# Shaping a nanobody against a DUF2188 domain

The binder covered a surface of strands and loops on a DUF2188 domain-containing protein from Methylocystaceae, where nonpolar side chains lay among polar and charged ones. All structures and outcomes here were computed, and none was confirmed by experiment.

Target sequence: MATETIHIFQAWSAGKGNRLRAEAPIRFKSAAEAKGRAERGAEKFAGVVAISQVVDVDTGEVDENATVLFRAGRTPAEFGE

Starting nanobody (VHH): DVQLVESGGGLVQPGGSLRLSCAYSGSTSSIGWVDWYRQAPGKERELVAGINPKGPGGADSTNYADSVKGRFTISRDSAKNTVYLQMNSLKPEDTAVYYCNAFTSRDNKYRSYWGQGTQVTVSS

Predicted structure:
């Protein structure tokens, strides 16, 4: 079993009716880079998160237990509050 | 659902060049980033290069493993739904099966998709 840890910046923009629209997720080489991008993006989006995610490289399965590195603003419940 | 097909592998001498292609199809609007991985015999699969989507939240940014920096270039042609890996100054250590991987977001869940791989052999 082979796993990799990936570091993701995810942002959401405000949609009509107080809804959130997900932006395309962005991968970074390090946790620090993903966290820094989310920190800089916090003022520009309705919500942001930086996470570290474990992926099984043989199956493509994504571990549900991600590590939240930074979160701000309005984010879906699946990424915490 | 996203499908990926790699091509462009082959046998090349040290110092040579190859260009790999990763053609993607299906629900392509959901694709976040695309990576190239490689796996040499007896070794774990390793990240080689990645390219992020262009968009309001992202930058058209790339990243590389230290072992390939300055020799490999990843690029994307969105009109052709294809990501390329230009491999220059190839070394025997670059011999591996090369896989592309696309990462998508759907319903606030991440999914990744793999191609079948293409063999690159660098030998005199």

Numbering runs sequentially along each chain and follows no antibody scheme. The nanobody met the target with its framework and all three binding loops, CDR1 to CDR3. Each variant added one substitution to the best design so far and was compared with it.

## 1. Binder position 35

Tyrosine in place of Asp35, in CDR1, scored far below the starting design. The aspartate had formed a salt bridge with target Arg27, whereas the variant could not be placed reliably on the target. Lost charge pairing, added bulk or both may have been responsible.

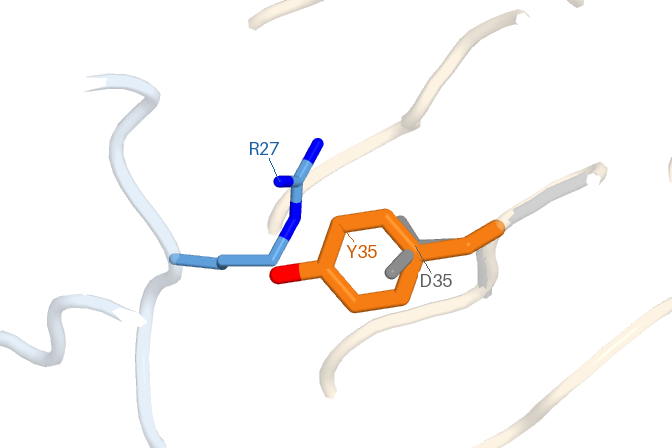
Tyrosine (new, orange) in place of Asp35 (old, gray) beside target Arg27 (blue), with the variant laid onto the earlier pose. Throughout, dashed lines are the polar contacts of just the one model drawn; some don't hold up in repeat predictions, and the text doesn't count them.

## 2. Binder position 110

Arginine in place of Tyr110, in CDR3, was expected to hurt. The tyrosine had rested against target Ile8, Pro25, Val62 and Phe79 and hydrogen-bonded to Gln10. Arginine instead reached target Ile51 and Gln53, hydrogen-bonding to the latter, and formed a salt bridge with Glu78. Framework contacts with target Lys29 also disappeared. The new polar bonds apparently could not replace a well-seated ring.

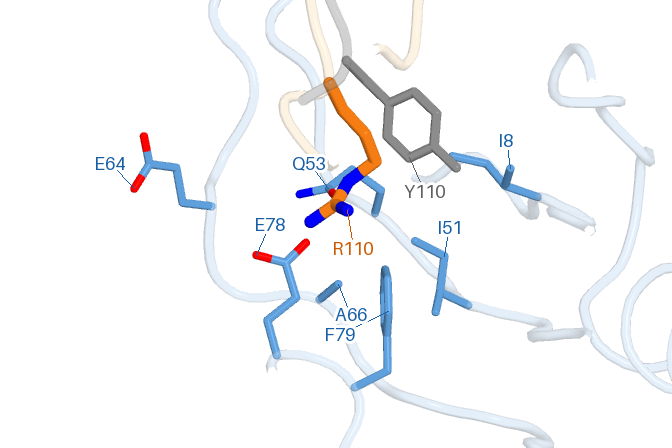
Arginine in place of Tyr110, with target Ile8, Ile51, Gln53, Glu78 and Phe79.

## 3. Binder position 56

Glycine in place of Pro56, in CDR2, scored about level with the starting design and was not kept. Proline had only grazed target Glu23 and Phe45, and glycine made no lasting contact. The framework's bonds to target Lys29 vanished here too, suggesting that they mattered little.

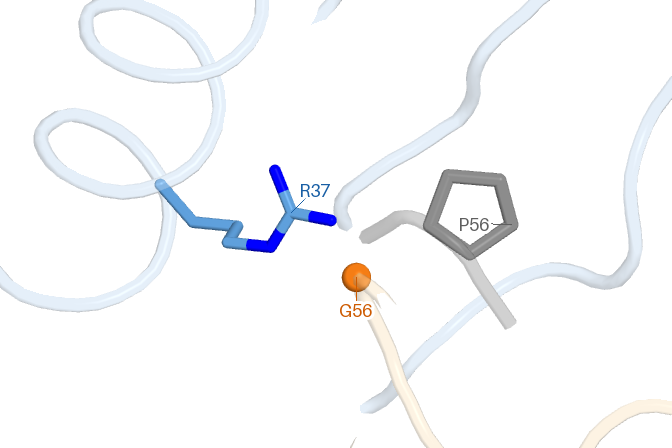
Glycine in place of Pro56 near target Arg37, with the old binder laid onto the new pose.

## 4. Binder position 33

Phenylalanine in place of Trp33, in CDR1, scored above the starting design and was carried forward. Tryptophan had touched target Ile6, Ile8, Pro25, Ile26 and Arg27, while phenylalanine kept only Ile6 and Arg27. Contacts alone did not explain the gain, although the smaller ring may have fitted with less strain.

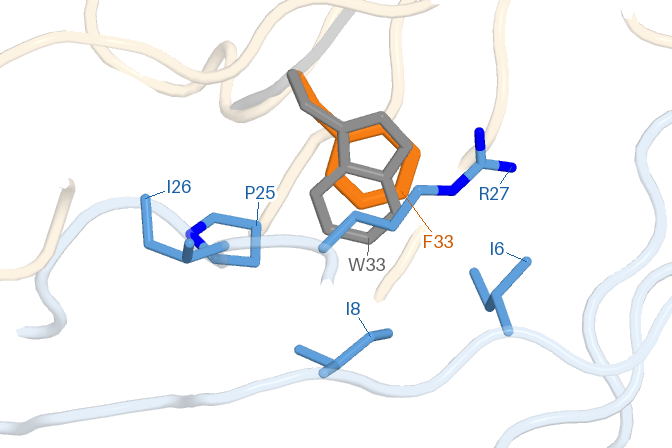
Phenylalanine in place of Trp33, with target Ile6, Ile8, Pro25, Ile26 and Arg27.

## 5. Binder position 105

Alanine in place of Ser105, in CDR3, was expected to hurt. Both residues lay against target Pro25, though binder Pro56 lost its contact with target Phe45. The cause was unclear, but the site may have preferred a small polar group to a bare methyl.

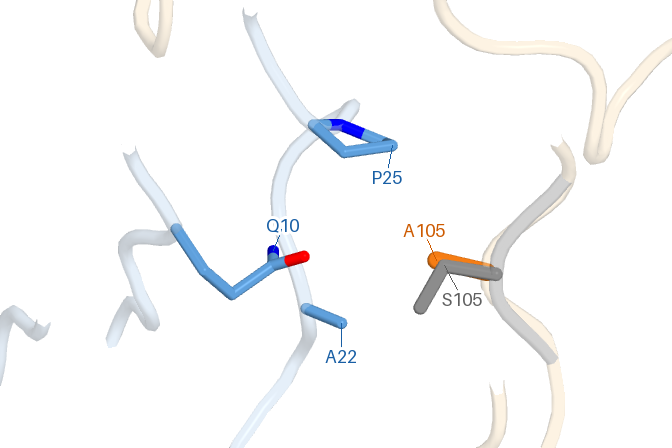
Alanine in place of Ser105, with target Gln10, Ala22 and Pro25.

## 6. Binder position 111

Serine in place of Arg111, in CDR3, made little predicted difference and was set aside. Arginine had no consistent partner, and serine merely brushed target Val62, so neither seemed to contribute much.

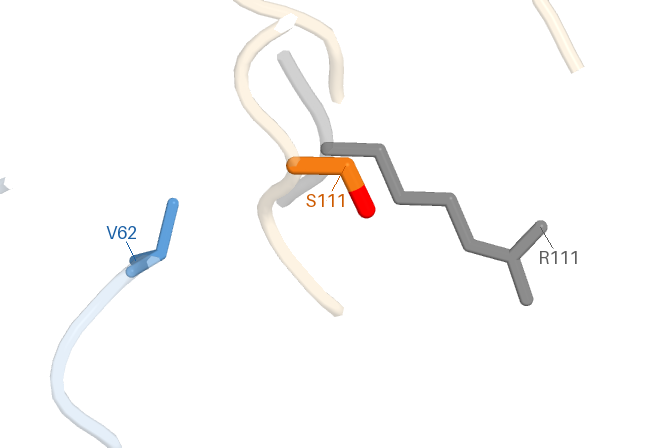
Serine in place of Arg111, near target Val62.

## 7. Binder position 58

Isoleucine in place of Gly58, in CDR2, scored on a par with the best design so far and was not adopted. It turned a glancing touch on target Ile26 into proper packing, but this extra nonpolar contact brought no evident benefit.

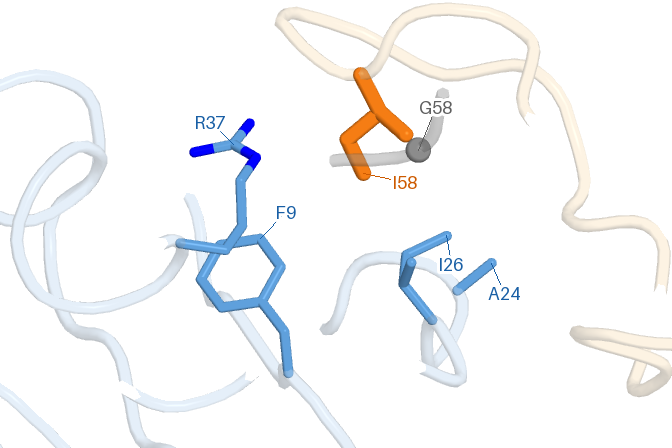
Isoleucine in place of Gly58, with target Phe9, Ala24, Ile26 and Arg37.

## 8. Binder position 105

Asparagine in place of Ser105 was expected to help, and it joined Phe33 in the best design so far. It preserved the contact with target Pro25 and added a hydrogen bond to target Gln10, while binder Phe33 gained contact with target Ile26. The amide probably reached a partner that the shorter serine could not.

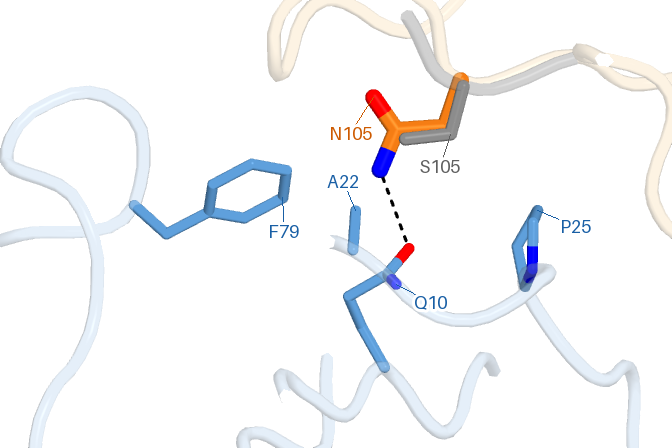
Asparagine in place of Ser105, with target Gln10, Ala22, Pro25 and Phe79.

## 9. Binder position 57

Aspartate in place of Gly57, in CDR2, left the prediction essentially unchanged, so glycine stayed. Glycine had only skimmed the target, whereas aspartate lay against target Phe45 and formed a salt bridge with Arg37 on a target helix. Binder Trp114, however, lost its hydrogen bond to the backbone of target Val57. Salt bridges often gain little because both charges must shed water.

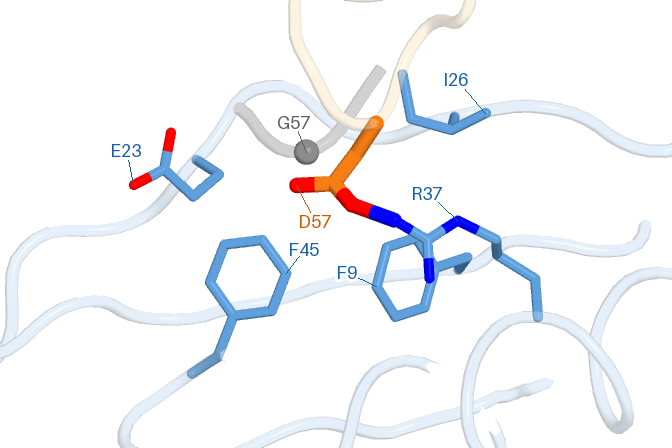
Aspartate in place of Gly57, with target Phe9, Glu23, Ile26, Arg37 and Phe45.

## 10. Binder position 106

Alanine in place of Arg106, in CDR3, had no clear predicted effect and was dropped. Neither residue engaged the target consistently, so there was probably little to lose.

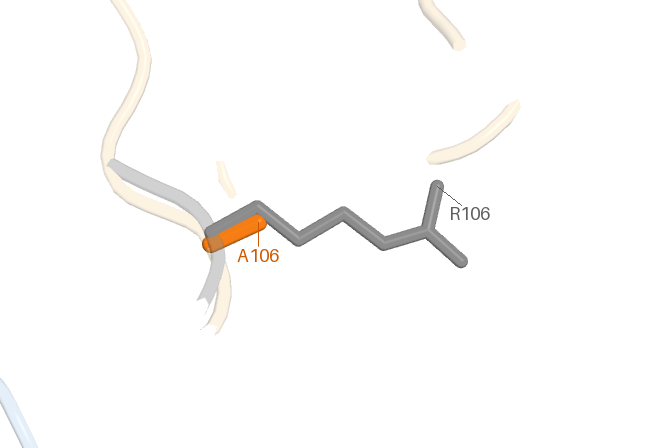
Alanine in place of Arg106, with no target residue close enough to draw.

## 11. Binder position 103

Arginine in place of Phe103, in CDR3, was expected to hurt severely. The ring had sat on target Ile6, Ile8 and Pro25, and without it the model found no dependable binding arrangement. This nonpolar patch presumably offered nothing to compensate for burying a charge.

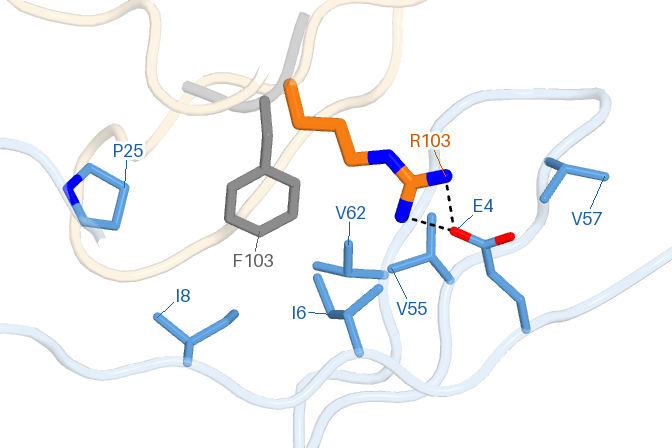
Arginine in place of Phe103, with target Ile6, Ile8, Pro25, Val55 and Val62.

## 12. Binder position 103

Tryptophan in place of Phe103 scored below the best design so far. It retained target Ile6 and Ile8 but traded Pro25 for Gln53, Val55 and Val62. Binder Tyr110, Ser112 and Trp114 each lost a contact, suggesting that the larger ring crowded its neighbours.

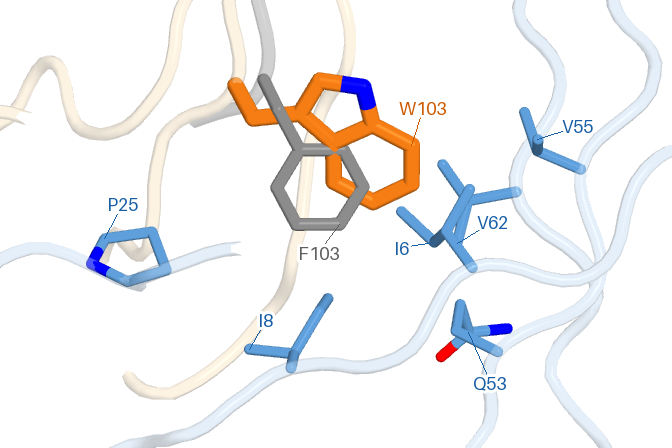
Tryptophan in place of Phe103, with target Ile6, Ile8, Pro25, Gln53, Val55 and Val62.

## 13. Binder position 105

Tryptophan in place of Asn105 was expected to hurt. It spread across target Gln10, Trp12, Ala22, Pro25 and Phe79, but the hydrogen bond to Gln10 was gone. Binder Asn108 also lost its hydrogen bond to target Trp12. Broader coverage seemed a poor exchange for these specific bonds.

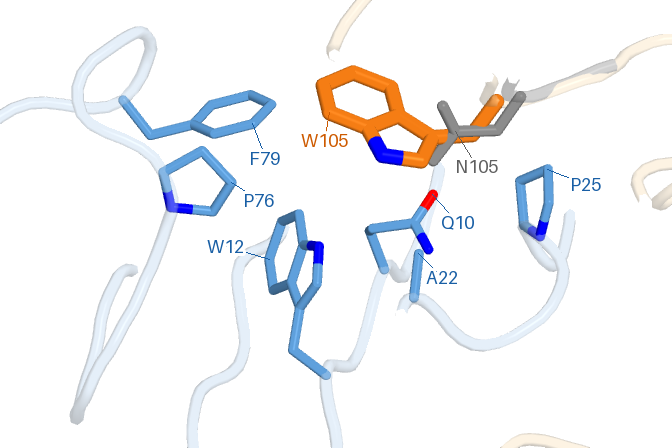
Tryptophan in place of Asn105, with target Gln10, Trp12, Ala22, Pro25, Pro76 and Phe79.

## 14. Binder position 33

Glycine in place of Phe33 scored far below the best design so far. The ring had covered target Ile6, Ile26 and Arg27, and the variant yielded no trustworthy placement. Removing the side chain probably left a hollow in the interface and may have loosened CDR1.

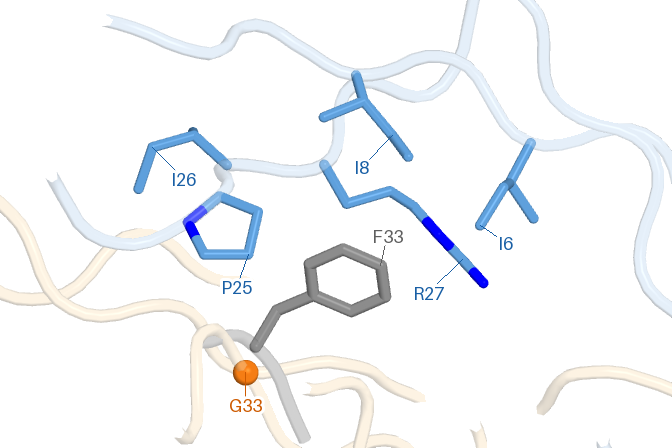
Glycine in place of Phe33, laid onto the earlier pose, with target Ile6, Ile8, Pro25, Ile26 and Arg27.

## 15. Binder position 112

Lysine in place of Ser112, in CDR3, was expected neither to help nor to hurt and was not retained. Serine had touched target Gly60 and shared a backbone hydrogen bond with it. Lysine lost that bond, packed against target Val55 and Gly60, and brought its positive charge near target Arg27. Gains and losses may have cancelled.

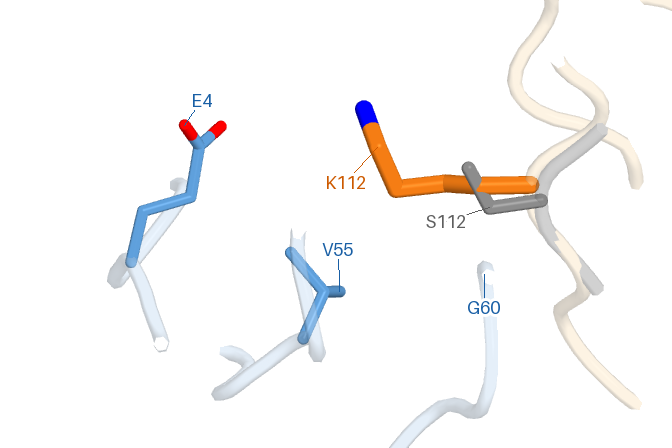
Lysine in place of Ser112, with target Glu4, Val55 and Gly60.

## 16. Binder position 112

Threonine in place of Ser112 scored above the best design so far and was kept alongside Phe33 and Asn105. Like serine, it hydrogen-bonded to the backbone of target Gly60. At target Val57, binder Tyr37 gained a contact while binder Trp114 lost its hydrogen bond. These shifts gave no clear explanation, though threonine's branched side chain may have steadied an extended backbone.

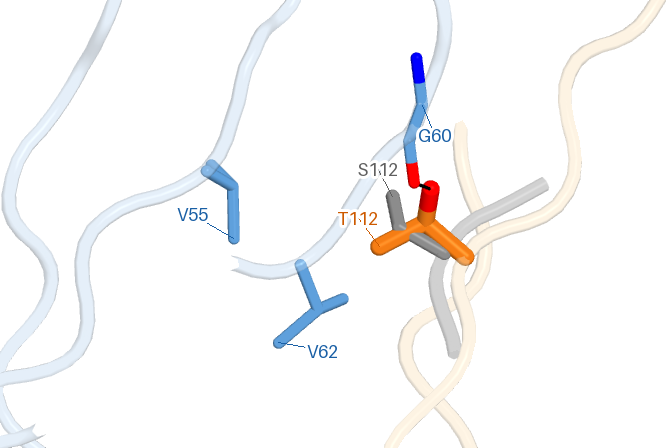
Threonine in place of Ser112, with target Val55, Gly60 and Val62.

## 17. Binder position 33

Asparagine in place of Phe33 was expected to hurt. It kept target Ile26 and Arg27 and hydrogen-bonded to the Arg27 backbone, but left Ile6. The binder shifted, and its Asn52 lost a hydrogen bond to that same backbone. A small polar group was apparently a poor stand-in for the ring.

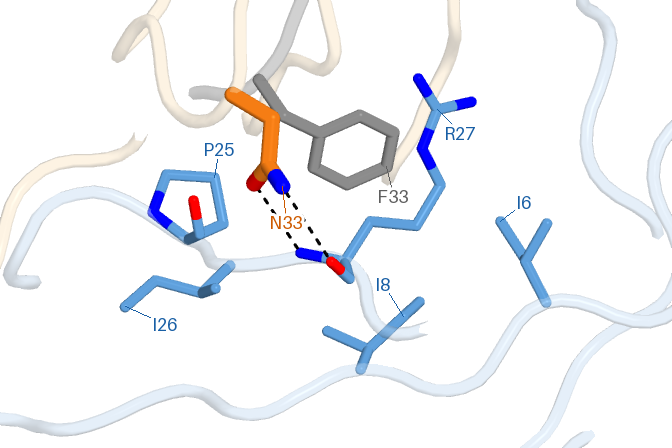
Asparagine in place of Phe33, with target Ile6, Ile8, Pro25, Ile26 and Arg27.

## 18. Binder position 103

Tyrosine in place of Phe103 scored below the best design so far. It maintained packing with target Ile6, Ile8 and Pro25 and added a hydrogen bond to Gln53. However, binder Asn108 left target Glu78 and Phe79, and binder Tyr110 left target Ile8. Accommodating the hydroxyl may have disturbed the rest of CDR3.

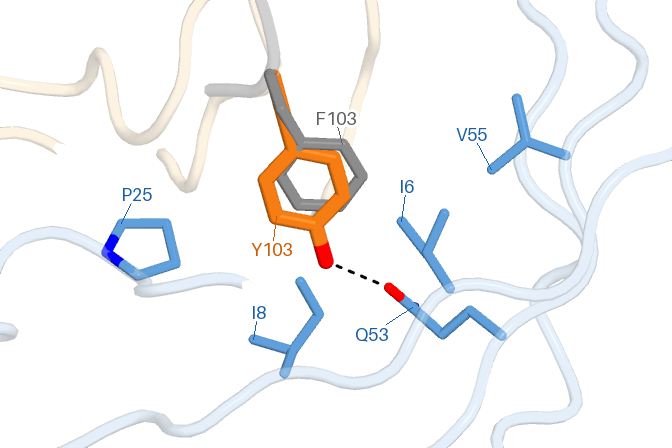
Tyrosine in place of Phe103, with target Ile6, Ile8, Pro25, Gln53 and Val55.

## 19. Binder position 110

Leucine in place of Tyr110 was expected to hurt badly. It retained target Ile8 and Pro25 but gave up Ile51, Val62, Phe79 and the hydrogen bond to Gln10. Binder Asn105 lost its bond to target Gln10 too, and binder Phe103 lost packing. Tyrosine's reach and hydroxyl probably helped organise this whole region.

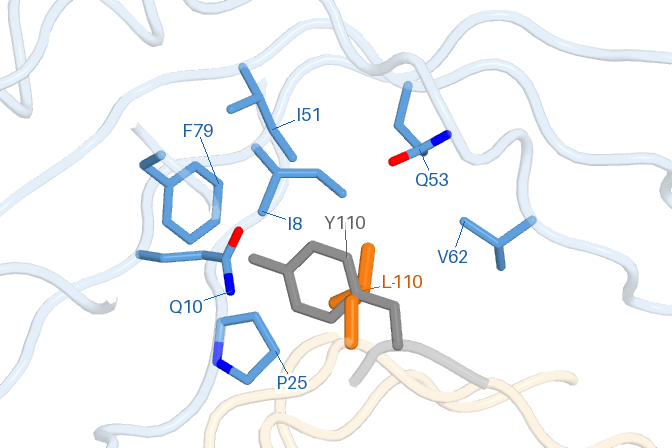
Leucine in place of Tyr110, with target Ile8, Gln10, Pro25, Ile51, Val62 and Phe79.

## The final design

The best design overall was variant 16, with phenylalanine in place of Trp33, asparagine in place of Ser105 and threonine in place of Ser112. It scored far above the start, and its interface was predicted with confidence.

Final sequence: DVQLVESGGGLVQPGGSLRLSCAYSGSTSSIGFVDWYRQAPGKERELVAGINPKGPGGADSTNYADSVKGRFTISRDSAKNTVYLQMNSLKPEDTAVYYCNAFTNRDNKYRTYWGQGTQVTVSS

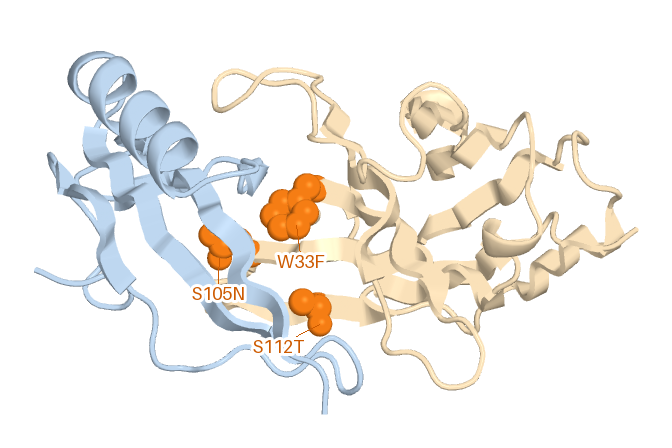
The final complex, with the target pale blue, the binder pale orange and the changed side chains as orange spheres.

## What this target wants from a binder

The predictions favored closely fitted aromatic rings over the nonpolar patch around target Ile6, Ile8 and Pro25. Phenylalanine did best at binder positions 33 and 103, while tyrosine at 110 combined broad packing with a hydrogen bond to target Gln10.

Around these rings, they favored compact polar residues on the binder: Asp35 opposite target Arg27, Asn105 opposite target Gln10, and Thr112 beside the backbone of target Gly60. Binder positions 56, 57, 58, 106 and 111 tolerated the substitutions tried but gained nothing.

The changes to avoid, by these predictions, were removing a central ring, putting arginine at 103 or 110, replacing Asp35 with tyrosine, using alanine at 105, and adding bulk at 103 or 105. Extra contacts were no guarantee of stronger predicted binding, especially when neighbouring residues lost theirs.